User: The target is a HEPN domain-containing protein from Sulfolobaceae: MAKWFEKSDKDKEVAYLLLDKGYYPEACFHAVMAVELRLKGVLVQTTGGIIYTHSIKRLLDEVAKIKNLQLNDKILDCANYLSLMYLGSRYPEEEIIDMDRSEGEKCVRCMETILSII

The starting nanobody is: QVQLQESGGGLVQAGGSLRLSCAKSGRTLFTISMGWFRQAPGKEREFVAAIVTEVDSTNYADSVKGRFTILRDKGMNTAYLQMNSLEPEDTAVYYCAAKVVLEGAVGPETFWGQGTQVTVSS

Computed backbone of the complex, before any changes:
């Protein structure tokens, strides 16, 4: 239980450091990991089970059911954005998407937004 | 330097209404949330209401649900607390808080206002 939250917190810290240093795809990767690990940690803590998915939206939907949270379209937009940026940041064989600062910042902002709701 | 300035406090009779304002100044990369806390004499500071500014998700303490409403302007620099059906138990110093990310920060930081007195008489 604590290991999920500790790993999430470390990824969050790394995301901020990478954003500050201009490594925007890498910042997005760690922002996504922080959210995924936090959502999985909440599910393990409340249900005792593990969901084997990397889908932020699916994990968020499950947490929302358990916590009786309303997910508006703006929250879902953040989750979808993180999922897209994760794919673009993870696979170097593709033409590397040249993320600018505003895109990296949005990853961190969406991370903080989702973490603040759950 | 991020600074928060509360206004709108005062004396009101039970059943009355007040609207608190909190103006945030200073440079930030973005604002995560703004909120209100209160502290009555001899008690610990307690949560009242918060808004997650990107998505306008609100949260309230049970003691104020249905009576208080948190609002913000679209510029994300000002938050409001509309307090209706005030009770003597709402008497407290009300503090604004903002959770922000500063340029170059390694994480979010919380800033607090100096507080504004709300007194509800019977």
């Amino acid at each position: 239980m604590a290991k999920w939250f500790e790993k999430s917190d470390k990824d969050k810290e790394v995301a901020y450091l990478l954003l500050d240093k201009g490594y925007y795809p890498e910042a997005c990767f760690h922002a996504v990991m922080a959210v995924e690990l936090r959502l999985k940690g909440v599910l393990v803590q409340t249900t005792g089970g593990i969901i084997y998915t990397h889908s932020i939206k699916r994990l968020l939907d499950e947490v929302a059911k358990i916590k009786n949270l309303q997910l508006n379209d703006k929250i879902l937009d953040c989750a979808n954005y993180l999922s897209l940026m994760y794919l673009g940041s993870r696979y170097p064989e593709e033409e590397i998407i040249d993320m600018d600062r505003s895109e990296g910042e949005k990853c961190v902002r969406c991370m903080e937004t989702i973490l603040s709701i759950i | 330097q991020v600074q928060l300035q509360e206004s709108g406090g005062g004396l009101v009779q039970a059943g009355g209404s007040l609207r608190l304002s909190c103006a945030k100044s200073g440079r930030t990369l973005f604002t995560i949330s703004m909120g209100w806390f209160r502290q009555a004499p001899g008690k610990e500071r307690e949560f009242v209401a918060a808004i997650v500014t990107e998505v306008d998700s609100t949260n309230y303490a049970d003691s104020v649900k249905g009576r208080f409403t948190i609002l913000r302007d679209k510029g994300m620099n000002t938050a409001y607390l509309q307090m209706n059906s005030l009770e003597p138990e709402d008497t407290a110093v009300y503090y604004c808080a903002a959770k922000v990310v500063l340029e170059g920060a390694v994480g979010p930081e919380t800033f607090w206002g100096q507080g504004t007195q709300v007194t509800v008489s019977s």

Where do they meet?

Reply: On a mostly helical target surface. Numbering each chain sequentially, binder CDR1 lies by target E105, V108, R109 and E112. CDR2 meets target N72, K74, I75, R109, T113 and S116, while CDR3 reaches target K12, Y16, L17, R101 and E112. All structures and binding changes here are computed predictions, not measurements.

User: What does the replacement V101L in binder CDR3 do?

Reply: It is predicted to weaken binding sharply. The valine rests against target Y16, but with leucine no reliable complex emerges. This spot may suit a compact side chain that branches near the backbone.

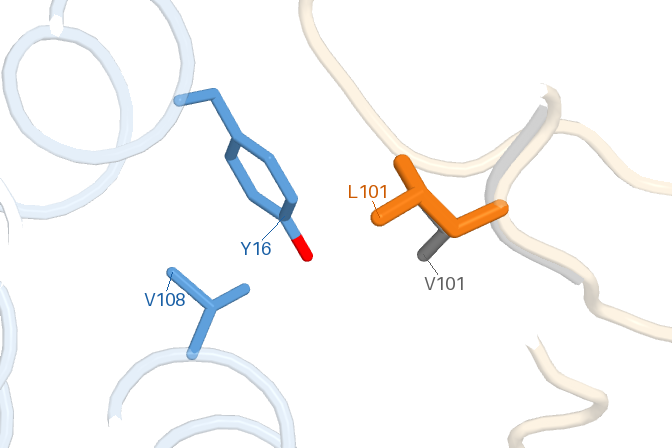
Binder V101L near target Y16 and V108, with the old side chain gray, the new one orange and target residues blue. Dashes in these pictures mark polar contacts in a single prediction; the text follows the consensus of the predictions, so the two can differ.

User: What about L29Y/D56N, in CDR1 and CDR2?

Reply: The modelled interaction gets much weaker. Originally, L29 touches target E105 and D56 forms a salt bridge with target K74. Neutral asparagine cannot keep that charge pairing, but the variant has no dependable pose, and either replacement could be responsible.

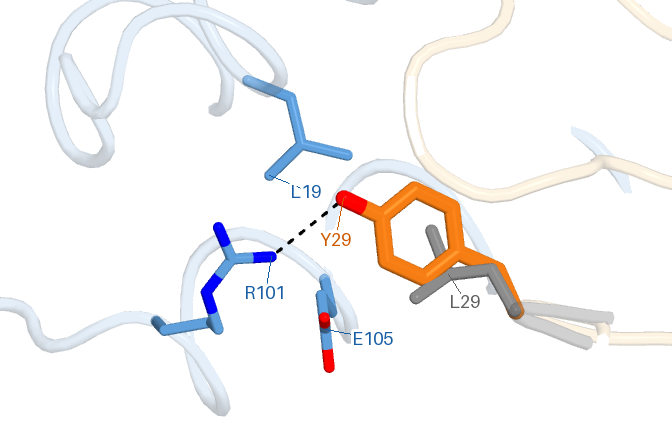
Binder L29Y near target L19, R101 and E105.

User: And I32Q/G104N?

Reply: This pair is predicted to be very harmful. I32 in CDR1 lies against target E112, and G104 in CDR3 grazes target D20. One replacement adds polarity and the other reduces backbone freedom, but the variant's placement is too uncertain to show which matters.

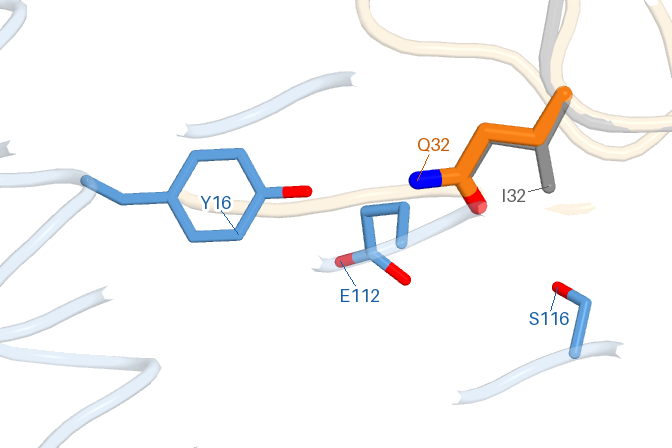
Binder I32Q, overlaid on the earlier design's pose, near target Y16, E112 and S116.

User: What happens with L29Y alone?

Reply: It is predicted to bind far more weakly, again without a trustworthy pose. An aromatic ring may be too bulky where leucine meets target E105. Tyrosine alone is enough to do the damage, so the earlier pair says little about D56N.

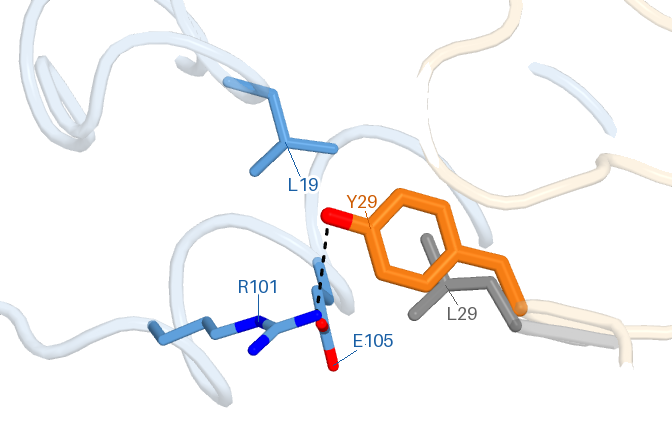
Binder L29Y near target L19, R101 and E105.

User: How does A105W in CDR3 fare?

Reply: It is predicted to weaken binding. Alanine only brushes target Y16, whereas tryptophan contacts target Y16, L19, E105 and V108 and hydrogen-bonds to that glutamate. Elsewhere, however, binder F30 loses target V108, binder V52 loses target T113, and binder D56 loses its salt bridge. Binder K99 also nears the like-charged target K12. The ring seems to gain local contacts by shifting the rest of the interface.

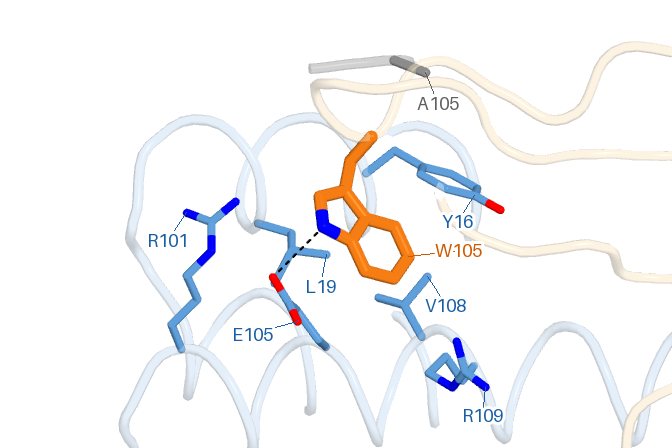
Binder A105W among target Y16, L19, R101, E105, V108 and R109.

User: What about T28V/S57Y?

Reply: The modelled interaction gets stronger, and this becomes the working design. In CDR2, serine 57 hardly reaches target I117, while tyrosine lies against both target I75 and I117. Covering those hydrophobic side chains is a plausible source of the gain. Position 28 in CDR1 has no lasting target contact either way, though its contribution cannot be separated out.

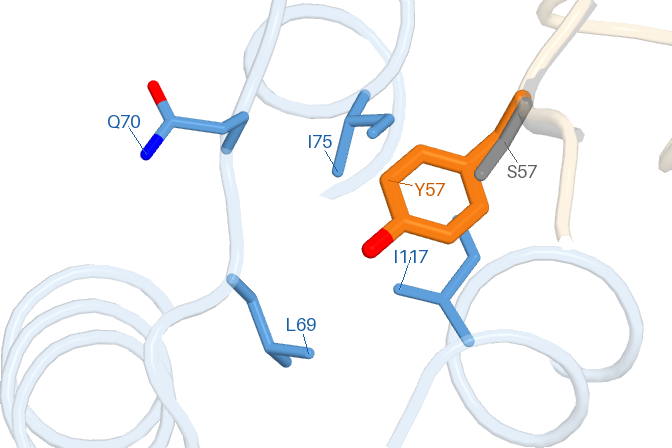
Binder S57Y near target L69, Q70, I75 and I117.

User: On that background, what does V106W/G107L do in CDR3?

Reply: It is predicted to weaken binding greatly. Tryptophan contacts target L17 just as valine does, and leucine loses the glycine's light touch on target Y16. The extra bulk finds no new partner, and the loop may need glycine's flexibility.

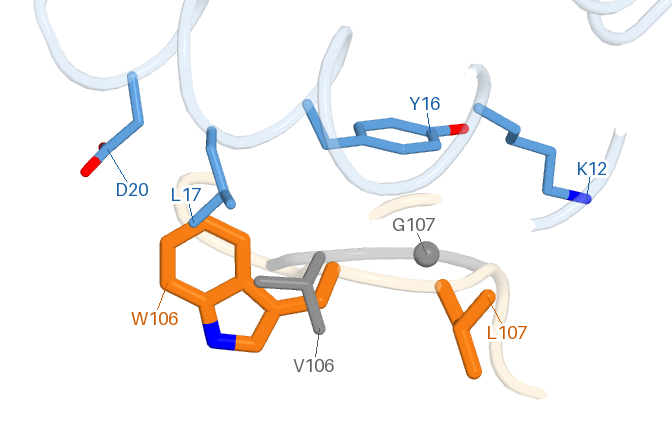
Binder V106W/G107L near target K12, Y16, L17 and D20.

User: And A105R/V106T in the same loop?

Reply: This variant is predicted to bind more tightly, so both replacements join the working design. Threonine, similar in size to valine, keeps target L17 and adds target Y16. Arginine, like alanine, only skims that tyrosine. Meanwhile binder V52 loses target S116, and binder P108 loses target Y16. A small, partly polar residue may suit position 106, but neither replacement can take sole credit.

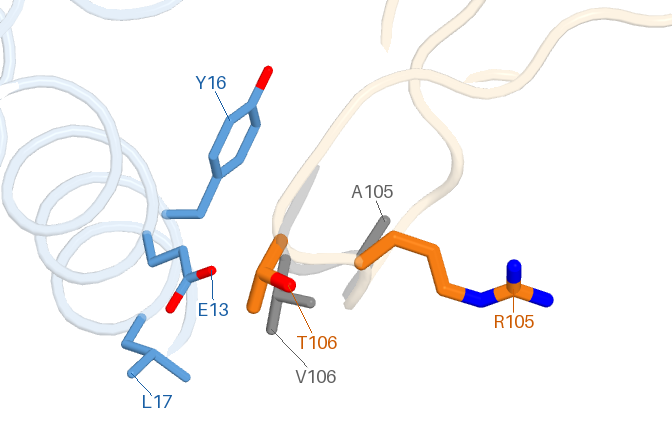
Binder A105R/V106T near target E13, Y16 and L17.

User: What comes of G104K/P108A, also in CDR3?

Reply: The modelled interaction gets far weaker. Lysine, like glycine, scarcely meets target D20. Proline sits against target E112, whereas alanine only grazes it and target Y16. Binder R105 gains target L19 and a salt bridge to target E105, but approaches the positive target R101. Binder E103 loses its bridge to that arginine, and binder F30 loses target E112. Removing both a glycine and a proline probably reshapes the loop.

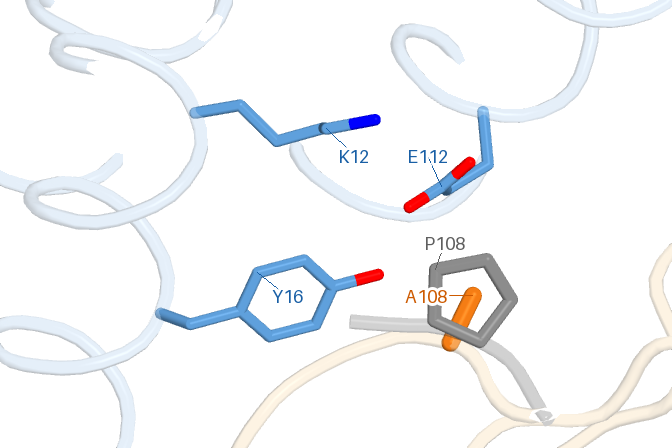
Binder P108A near target K12, Y16 and E112.

User: What about E103D in CDR3?

Reply: It is predicted to be very harmful. Glutamate forms a salt bridge with target R101, despite lying near the negative target D20. Aspartate, one carbon shorter, hardly reaches the arginine. Binder T106 also loses target Y16, although binder P108 regains it and binder R105 meets target D20. Reach appears to matter as well as charge.

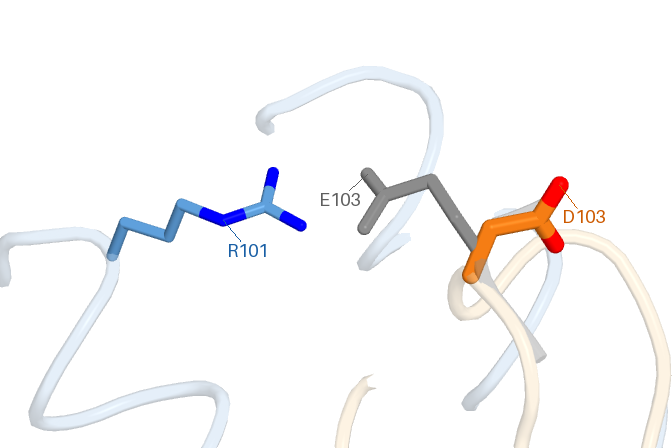
Binder E103D near target R101.

User: And I32A/T106I?

Reply: The pair is predicted to bind much more weakly. Alanine gives up isoleucine's contact with target E112. At binder 106, isoleucine keeps target L17 but trades target Y16 for E13. Too little side chain at 32 or too much at 106 could explain it.

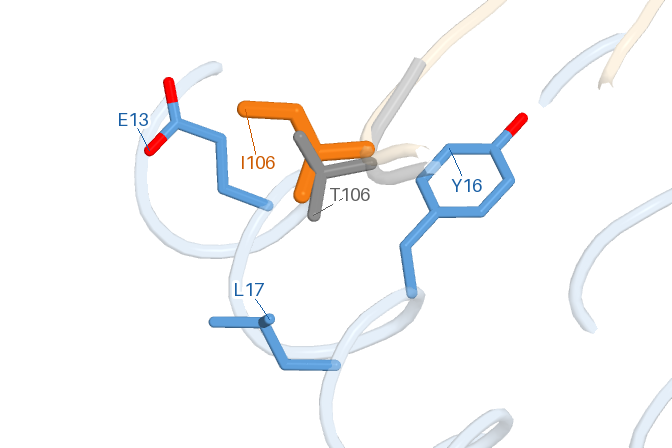
Binder T106I near target E13, Y16 and L17.

User: What does P108R do?

Reply: It is predicted to weaken binding severely, leaving no reliable pose. Proline contacts target E112, and although arginine could in principle pair with that acid, it lacks the ring that constrains the backbone. The nearby target K12 might also repel it.

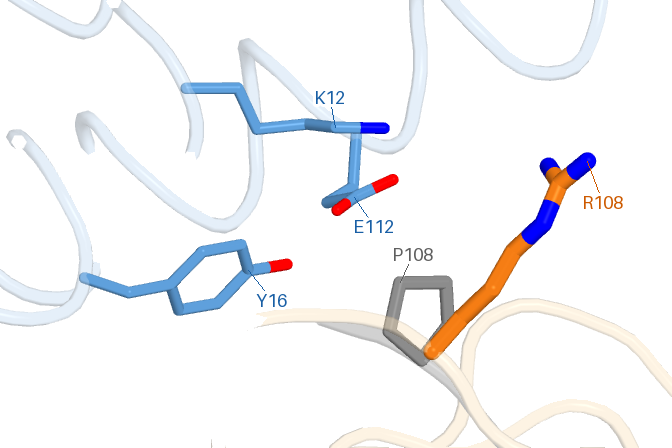
Binder P108R near target K12, Y16 and E112.

User: How about V101I/E103V?

Reply: The modelled interaction gets much weaker. Isoleucine keeps valine's contact with target Y16, but valine at 103 loses the salt bridge to target R101. Binder P108 regains target Y16, while binder F30 loses target V108 and E112, and binder E54 rests less on target R109. The missing bridge is a likely contributor, consistent with E103D, though V101I may share the blame.

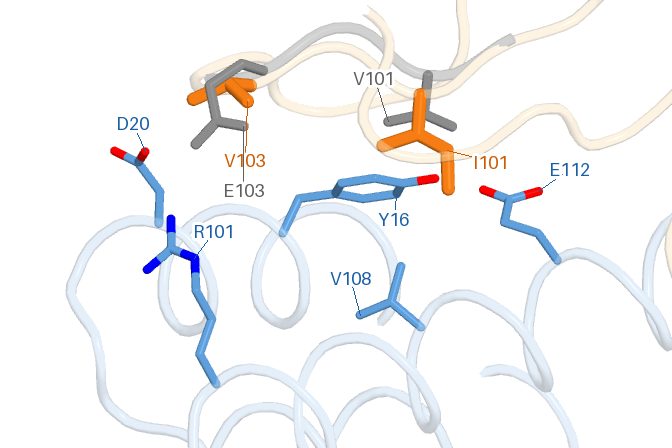
Binder V101I/E103V near target Y16, D20, R101, V108 and E112.

User: And I32V in CDR1?

Reply: It is predicted to strengthen binding and enters the working design. Valine only brushes target E112 and S116, where isoleucine presses on E112. Yet binder F30 gains target Y16, and binder V52 gains target I117. Trimming one carbon may let these neighbours settle closer while retaining a branched hydrophobic side chain, which alanine and glutamine do not offer.

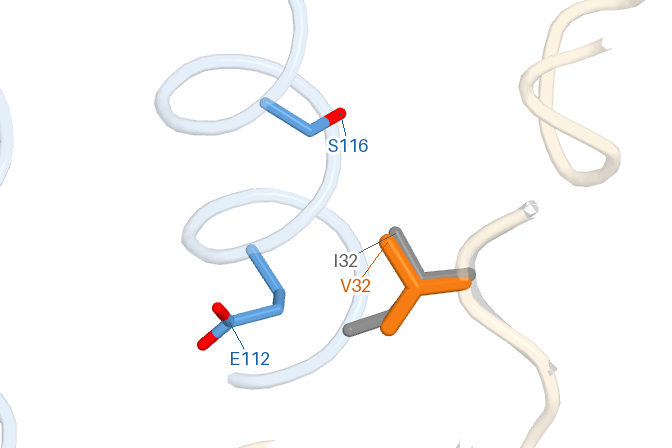
Binder I32V near target E112 and S116.

User: What about E54K in CDR2?

Reply: It is predicted to be very harmful. Glutamate lies against target R109 and T113 and forms a salt bridge with the arginine. Lysine gives no dependable complex, probably because reversing the charge turns attraction into repulsion.

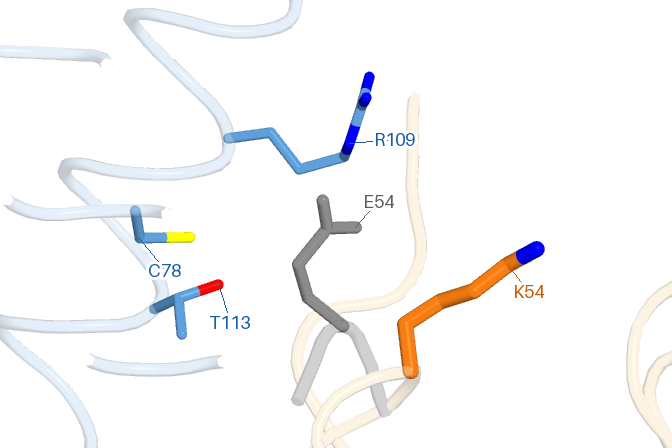
Binder E54K, overlaid on the earlier design's pose, near target C78, R109 and T113.

User: And D56G/Y57F?

Reply: This variant is predicted to bind far more weakly. Phenylalanine keeps tyrosine's contacts with target I75 and I117, but glycine abandons the salt bridge to target K74, and binder F30 loses target Y16. The bridge is the likelier cause, although the missing tyrosine hydroxyl could matter too.

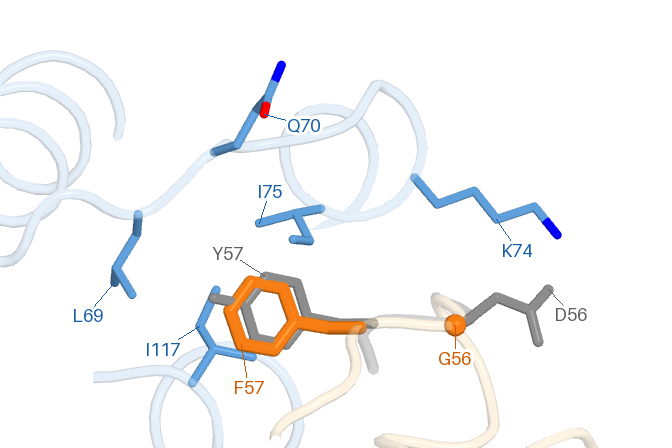
Binder D56G/Y57F near target L69, Q70, K74, I75 and I117.

User: Which design comes out best overall?

Reply: The one carrying T28V/I32V/S57Y/A105R/V106T, which has a confidently modelled interface and is predicted to bind much more tightly than the start: QVQLQESGGGLVQAGGSLRLSCAKSGRVLFTVSMGWFRQAPGKEREFVAAIVTEVDYTNYADSVKGRFTILRDKGMNTAYLQMNSLEPEDTAVYYCAAKVVLEGRTGPETFWGQGTQVTVSS

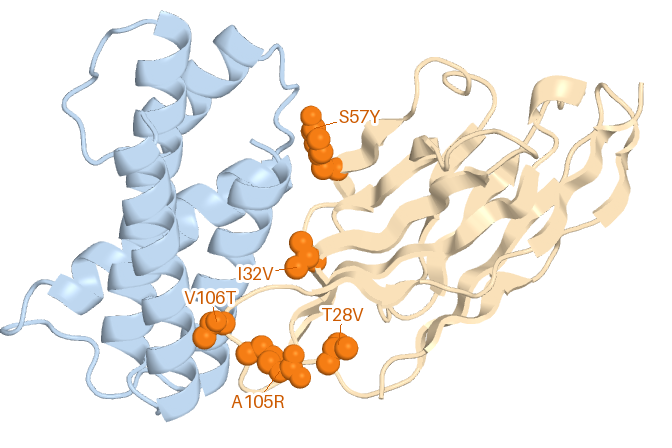
The final complex, with the target pale blue, the binder pale orange and side chains that differ from the start as orange spheres.

User: What does this target want from a binder?

Reply: The predictions favor acidic residues facing its positive ones: binder E54 at target R109, binder D56 at target K74, and binder E103, with glutamate's full reach, at target R101. They also favor hydrophobic coverage, with binder Y57 over target I75 and I117, and binder F30 across target Y16, V108, R109 and E112. Binder V52 and V55 flank target T113, and V55's backbone hydrogen-bonds to target N72.

Around target Y16, L17 and E112, the predictions favor compact residues: binder V32, V101, T106 and P108. They disfavor shortening, removing or reversing those acids, and placing tyrosine at binder 29, leucine at 101, tryptophan at 105 or arginine at 108. Binder G104 and G107 seem safest kept, though that evidence comes only from paired replacements.